Interviewer: A lone tryptophan sits on a strand of our target, DNA-directed RNA polymerase subunit Rpo5 from Staphylothermus marinus.

The target sequence is: MSRKKPNILEHELVPKHEVLSVREAAELLRKLKIKPAQLPWISIDDPVVKAIKAKPGDIIRIIRKSPTAGEAIAYRYVVVDTLRPRKKEKV

The 86-residue minibinder starts as: SEYEREERKLINEAIKYVRKELPDAELLEVLVLAFYPKKDAPKIGGLKLLASIRFDAKDKNGNPITIYVNIAMEGNKYIFSMFVEQ

Predicted complex (target, then binder):
């Protein structure tokens, strides 16, 4: 959801995030033949997760529009936070 | 601290796994998306969740890719899953 406001183009570039229903989640997991924890994770503390009020155990569908590829769909499994702050580092 | 050592161990395991599975990828940066100390790891579907780790990388042609690695534990054995996005 919006947390930063001043530029409409910035809002339009944010991918859409949707919480799957129980039925949708079950269908996805069955189709992929995986357990929920095998999806890529997203933290409950992620600003978008907070904005859509997703809870641990939810599966989020992320819909990204690309100028060249049309529409891309990804899924994430919501997990609880870690014990320490996360930051990028070089490999 | 003990938690920093565990997290570093899991990062190293993820790097080793990615280098084995995608030997041509150039790993640039790593971000730990989630980390659970082994003693506090939630058990979901018979798996103890340990970490989810993201790599910013380049493929063999220099194109940017993102690599996600989940590490879970079944008994004393690591279970890896990996997803690659462009």
């Amino acid at each position: 959801m919006s947390r930063k406001k001043p530029n409409i183009l910035e809002h339009e570039l944010v991918p859409k995030h949707e919480v799957l229903s129980v039925r949708e989640a079950a269908e996805l997991l069955r189709k992929l033949k995986i357990k929920p924890a095998q999806l890529p994770w997203i933290s409950i503390d992620d600003p978008v997760v907070k904005a859509i009020k997703a809870k641990p155990g939810d599966i989020i569908r992320i819909i990204r529009k690309s100028p060249t590829a049309g529409e891309a769909i990804a899924y994430r499994y919501v997990v609880v936070d870690t014990l320490r702050p996360r930051k990028k580092e070089k490999v | 601290s003990e938690y920093e050592r565990e997290e570093r161990k899991l990062i190293n395991e993820a790097i080793k796994y990615v280098r084995k599975e995608l030997p041509d990828a150039e790993l640039l940066e790593v971000l730990v998306l989630a980390f659970y100390p082994k003693k506090d790891a939630p058990k979901i579907g018979g798996l103890k969740l340990l970490a989810s780790i993201r790599f910013d990388a380049k493929d063999k042609n220099g194109n940017p890719i993102t690599i996600y690695v989940n590490i879970a534990m079944e008994g004393n054995k690591y279970i890896f899953s990996m997803f690659v996005e462009q």

What kind of evidence do we have?

Designer: Every structure and outcome here is computed, with no experiment behind it. Each mutant is compared with the parent sequence, meaning the best design so far.

Interviewer: What do the binder swaps A34Y and D56Q do, on its first and second strands?

Designer: The modelled interface is essentially unchanged. Neither the start nor this mutant docks convincingly, so there are no contacts to interpret, and the parent sequence stays.

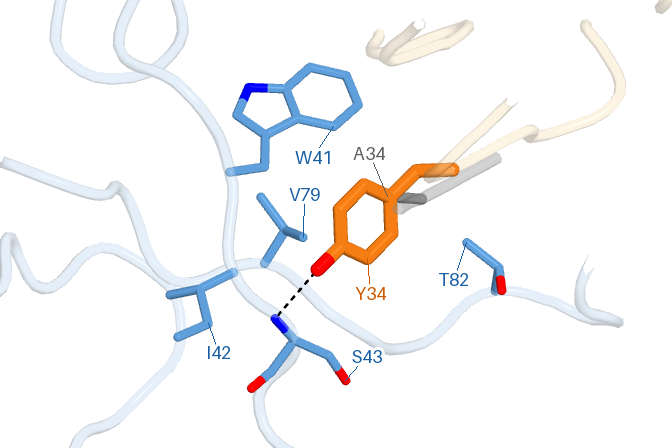
A34Y is shown with the old side chain gray, the new one orange, and target residues including W41, S43 and V79 blue. Throughout, dashed lines are the polar contacts of just the one model drawn; the text follows the consensus of the predictions, so the two can differ.

Interviewer: And S81Q, on the fourth strand?

Designer: The modelled interface deteriorates, so serine stays. The binder's placement remains uncertain, leaving the loss unexplained.

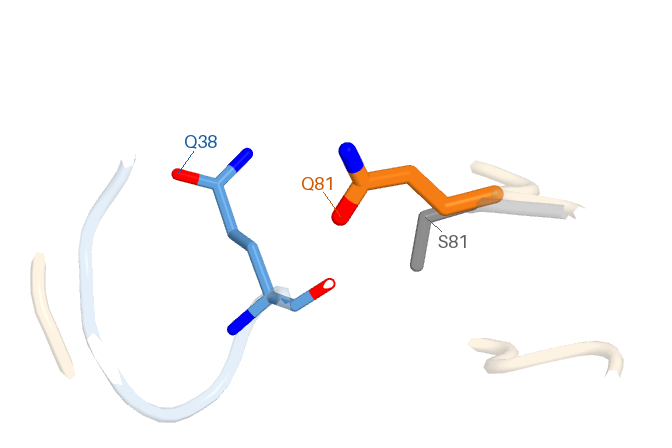
S81Q appears with target Q38.

Interviewer: How about A34Q with F83L, on the first and fourth strands?

Designer: They make little difference and are dropped. There is still no reliable docking arrangement.

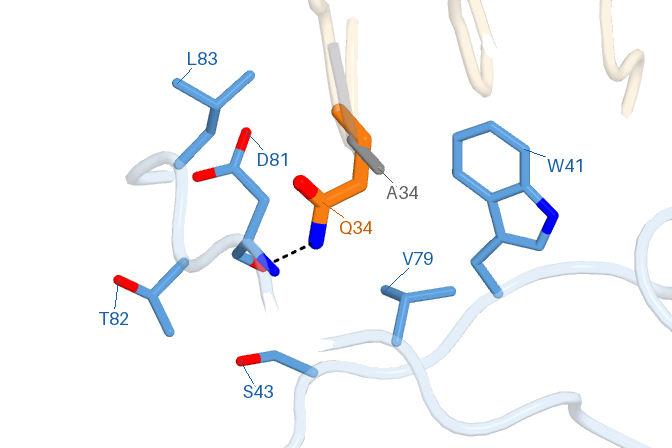
A34Q is drawn with target W41, D81, T82 and L83.

Interviewer: What about V30Y and L31E, neighbours on the first strand?

Designer: The modelled interface improves greatly, and both enter the parent sequence. The binder now has a defined position along the target's C-terminal tail. Its Y30 pairs backbone to backbone with target E89, also hydrogen-bonds to that residue, and lies against E89, K90 and V91. Binder E31 meets target R86 and K88, whose positive charges may suit it. Neither swap can be credited alone.

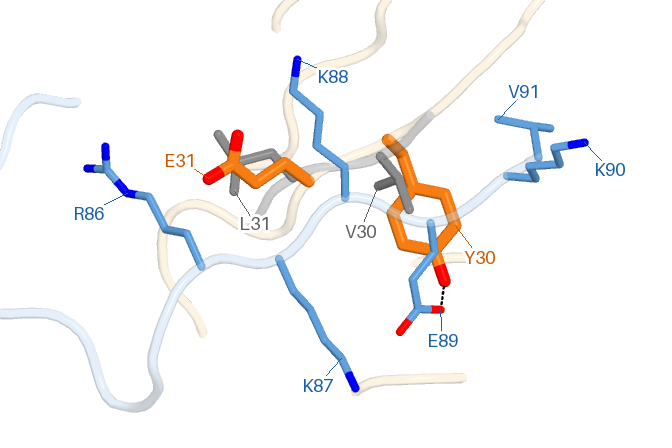
V30Y and L31E are shown with target residues R86 through V91.

Interviewer: What follows from Y36F on the first strand and A51L on the second?

Designer: The modelled interface holds steady, and neither is kept. Without its hydroxyl, binder residue 36 touches target D81 but no longer hydrogen-bonds to it, and the ring leaves target W41, the tryptophan. Binder residue 51 only grazes W41 either way. A new salt bridge from binder E85 to target R64 may offset the losses.

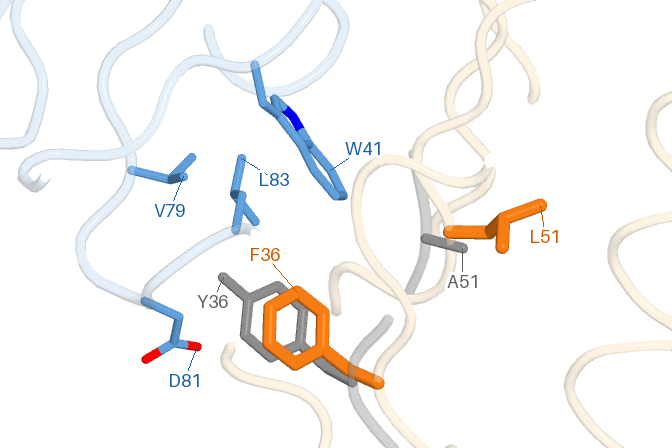
Y36F and A51L appear with target W41, V79, D81 and L83.

Interviewer: And L27Y with S52R, on those same strands?

Designer: The modelled interface deteriorates sharply, so both are discarded. In the parent sequence, L27 rests on target V91 and S52 on target W41, whereas the mutant cannot be placed reliably. Either larger side chain might crowd its partner.

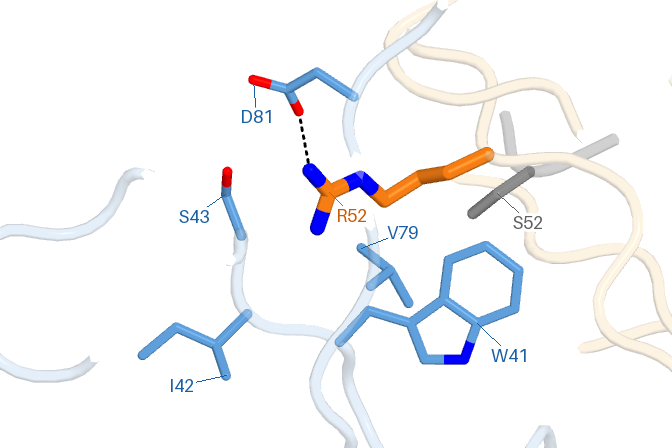
S52R is drawn with target W41, I42 and S43.

Interviewer: What about L28A, on the first strand, with S52M?

Designer: Again there is a large deterioration, and the parent sequence stands. Binder residue 28 keeps its backbone bond to target V91, while M52 reaches target P40 as well as W41. Elsewhere, binder R8 loses its salt bridge to target E89. Both mutants at position 52 suggest limited room there, but neither isolates that swap.

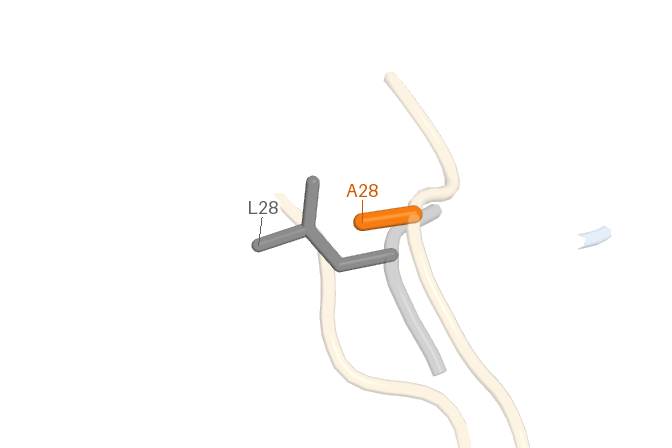
L28A is shown with no target residue near enough to draw.

Interviewer: What does L33Y do alone, on the first strand?

Designer: It improves the modelled interface and is carried forward. The leucine leans on target R86, whereas the tyrosine lies against target W41, I42 and P85 and hydrogen-bonds to the backbone of S43. A ring tipped with a hydroxyl plausibly suits this mix of nonpolar surface and exposed backbone. Binder R54 also gains a hydrogen bond to the backbone of target W41.

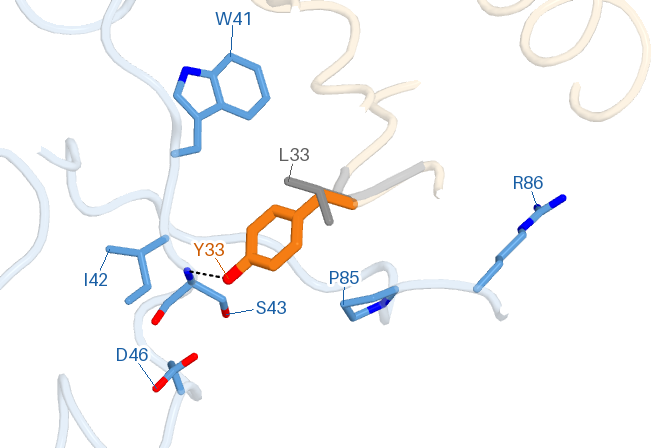
L33Y appears with target W41, I42, S43, P85 and R86.

Interviewer: And I44E, in a binder loop?

Designer: The result is about level, so isoleucine stays. It only brushes target Y77, while glutamate hydrogen-bonds to Y77 and touches target A37. Extra contacts need not make a better interface.

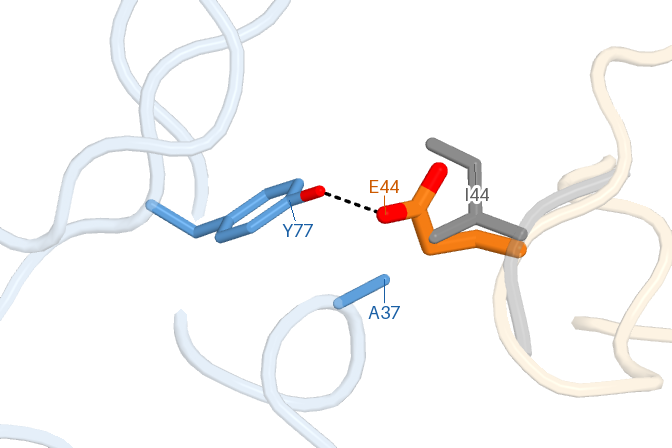
I44E is drawn with target A37 and Y77.

Interviewer: What happens with Y30A and A34G, both on the first strand?

Designer: The modelled interface improves slightly, and both are kept. Binder A30 gives up the ring's contacts but retains the backbone bond to target E89, suggesting that this pairing needs no large side chain. Binder G34 largely withdraws from target W41, while neighbouring F35 gains a backbone bond to target L83. Binder Y33 and R54 lose their bonds to the target backbone, so there is a trade, and each swap's share is unknown.

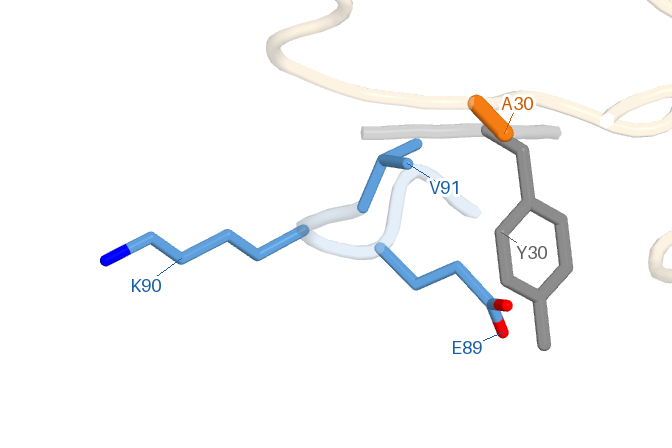
Y30A is shown with target E89, K90 and V91.

Interviewer: And A30Y together with the loop swap P37S?

Designer: That pair makes the modelled interface deteriorate and is dropped. Binder Y30 recovers its old contacts, but S37 scarcely reaches target L83, where proline sits snugly. Binder Y3 and F35 lose their packing there too. Uncovering that leucine may be the cost, though the swaps are not separated.

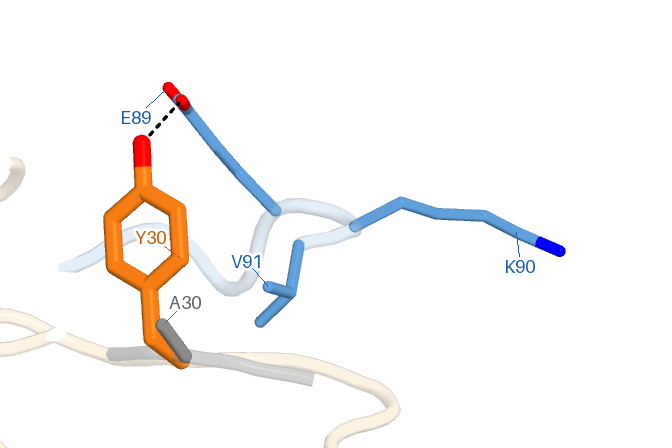
A30Y appears with target E89, K90 and V91.

Interviewer: What about reversing a first-strand charge with E29K?

Designer: The modelled interface hardly changes, and glutamate remains. Binder E29 touches target K88 and E89, while lysine touches only E89. Since the tail offers both charges here, it may have little preference.

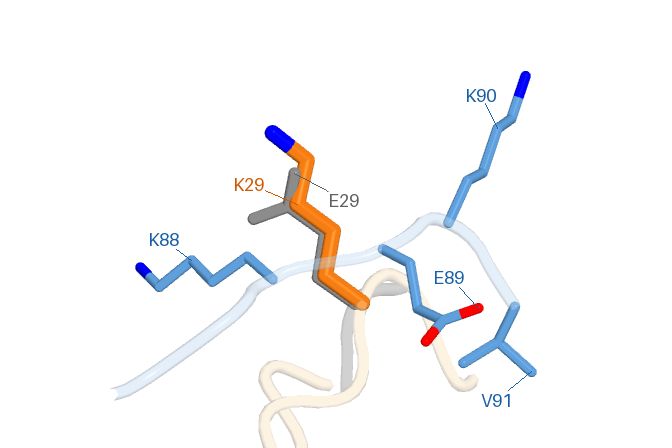
E29K is drawn with target K88, E89, K90 and V91.

Interviewer: How does E31L combined with I44E fare?

Designer: The modelled interface improves, and both join the parent sequence. Binder residue 31 contacts target K88 either way, and E44 only skims target A37 and Y77, so local contacts explain little. Elsewhere, binder Y33 and R54 regain their bonds to the target backbone. I44E alone is neutral, which points toward leucine, perhaps as a better strand former, but that comparison involves a different parent sequence.

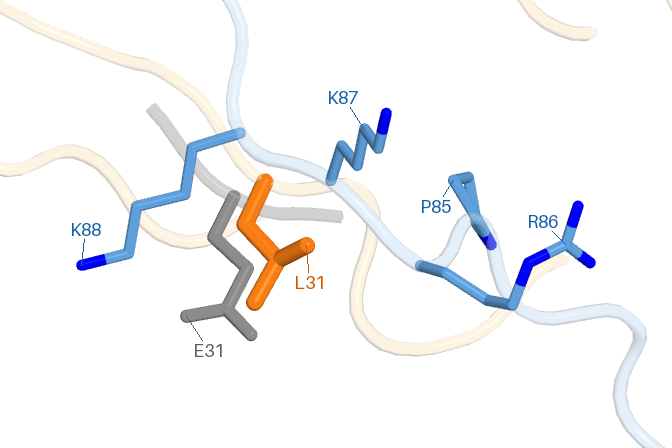
E31L is shown with target P85, R86, K87 and K88.

Interviewer: And E29Y?

Designer: With this swap the modelled interface deteriorates, so it is left out. Tyrosine adds target K90 to the contacts with K88 and E89. However, binder Y33 loses its hold on target I42 and S43, and binder R54 its bond to W41. The gain at the tail may come at the expense of the tryptophan's strand.

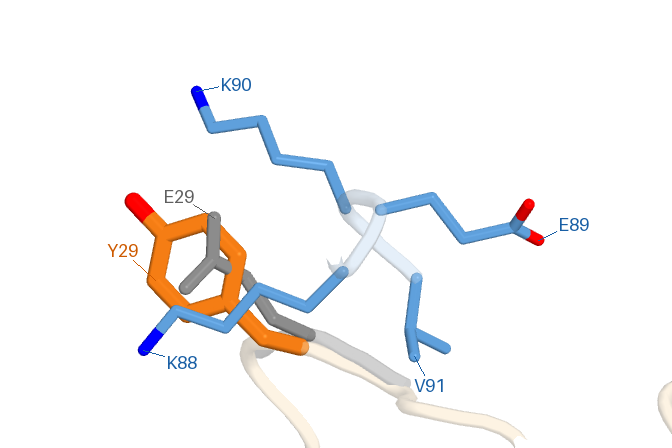
E29Y appears with target K88, E89, K90 and V91.

Interviewer: Which design is best overall?

Designer: The one carrying V30A, L33Y, A34G and I44E, with position 31 back at its original leucine. Its interface is confidently predicted and far better than the start's.

Its sequence is: SEYEREERKLINEAIKYVRKELPDAELLEALVYGFYPKKDAPKEGGLKLLASIRFDAKDKNGNPITIYVNIAMEGNKYIFSMFVEQ

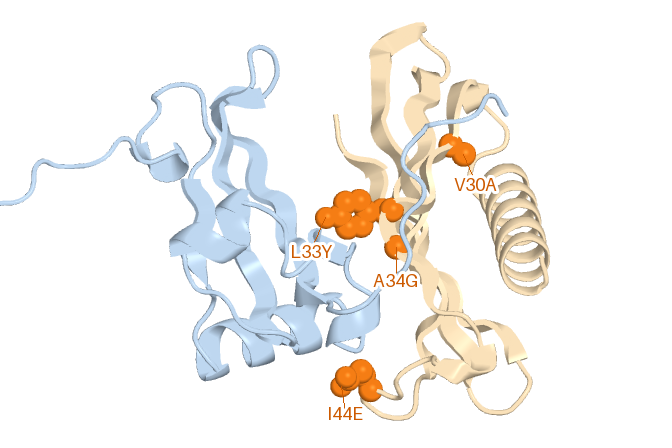
The final complex shows the target in pale blue and the binder in pale orange, with side chains that differ from the start as orange spheres.

Interviewer: So what does this target want from a binder?

Designer: The predictions favor a strand that pairs with the target's tail, joining the backbones of binder residues 28, 30 and 35 to target V91, E89 and L83. Alanine suffices at 30. Nonpolar surfaces cover the tail's hydrophobic residues, with binder Y3, F35 and P37 on L83, and binder I15, L27 and F55 on V91.

Around target W41, they favor side chains that both pack and hydrogen-bond: binder Y33, which has the clearest support, along with Y36 and the small S52. Binder N70 and S81 offer polar groups to the backbone around target Q38, while binder R8, D56 and E85 form salt bridges with target E89, K88 and R76, respectively.

The predictions argue against tyrosine at binder position 29 and, more tentatively, against bulk at 52, glutamine at 81 or losing P37. They favor extra contact with the tail only when the fit around W41 is not given up for too little in return.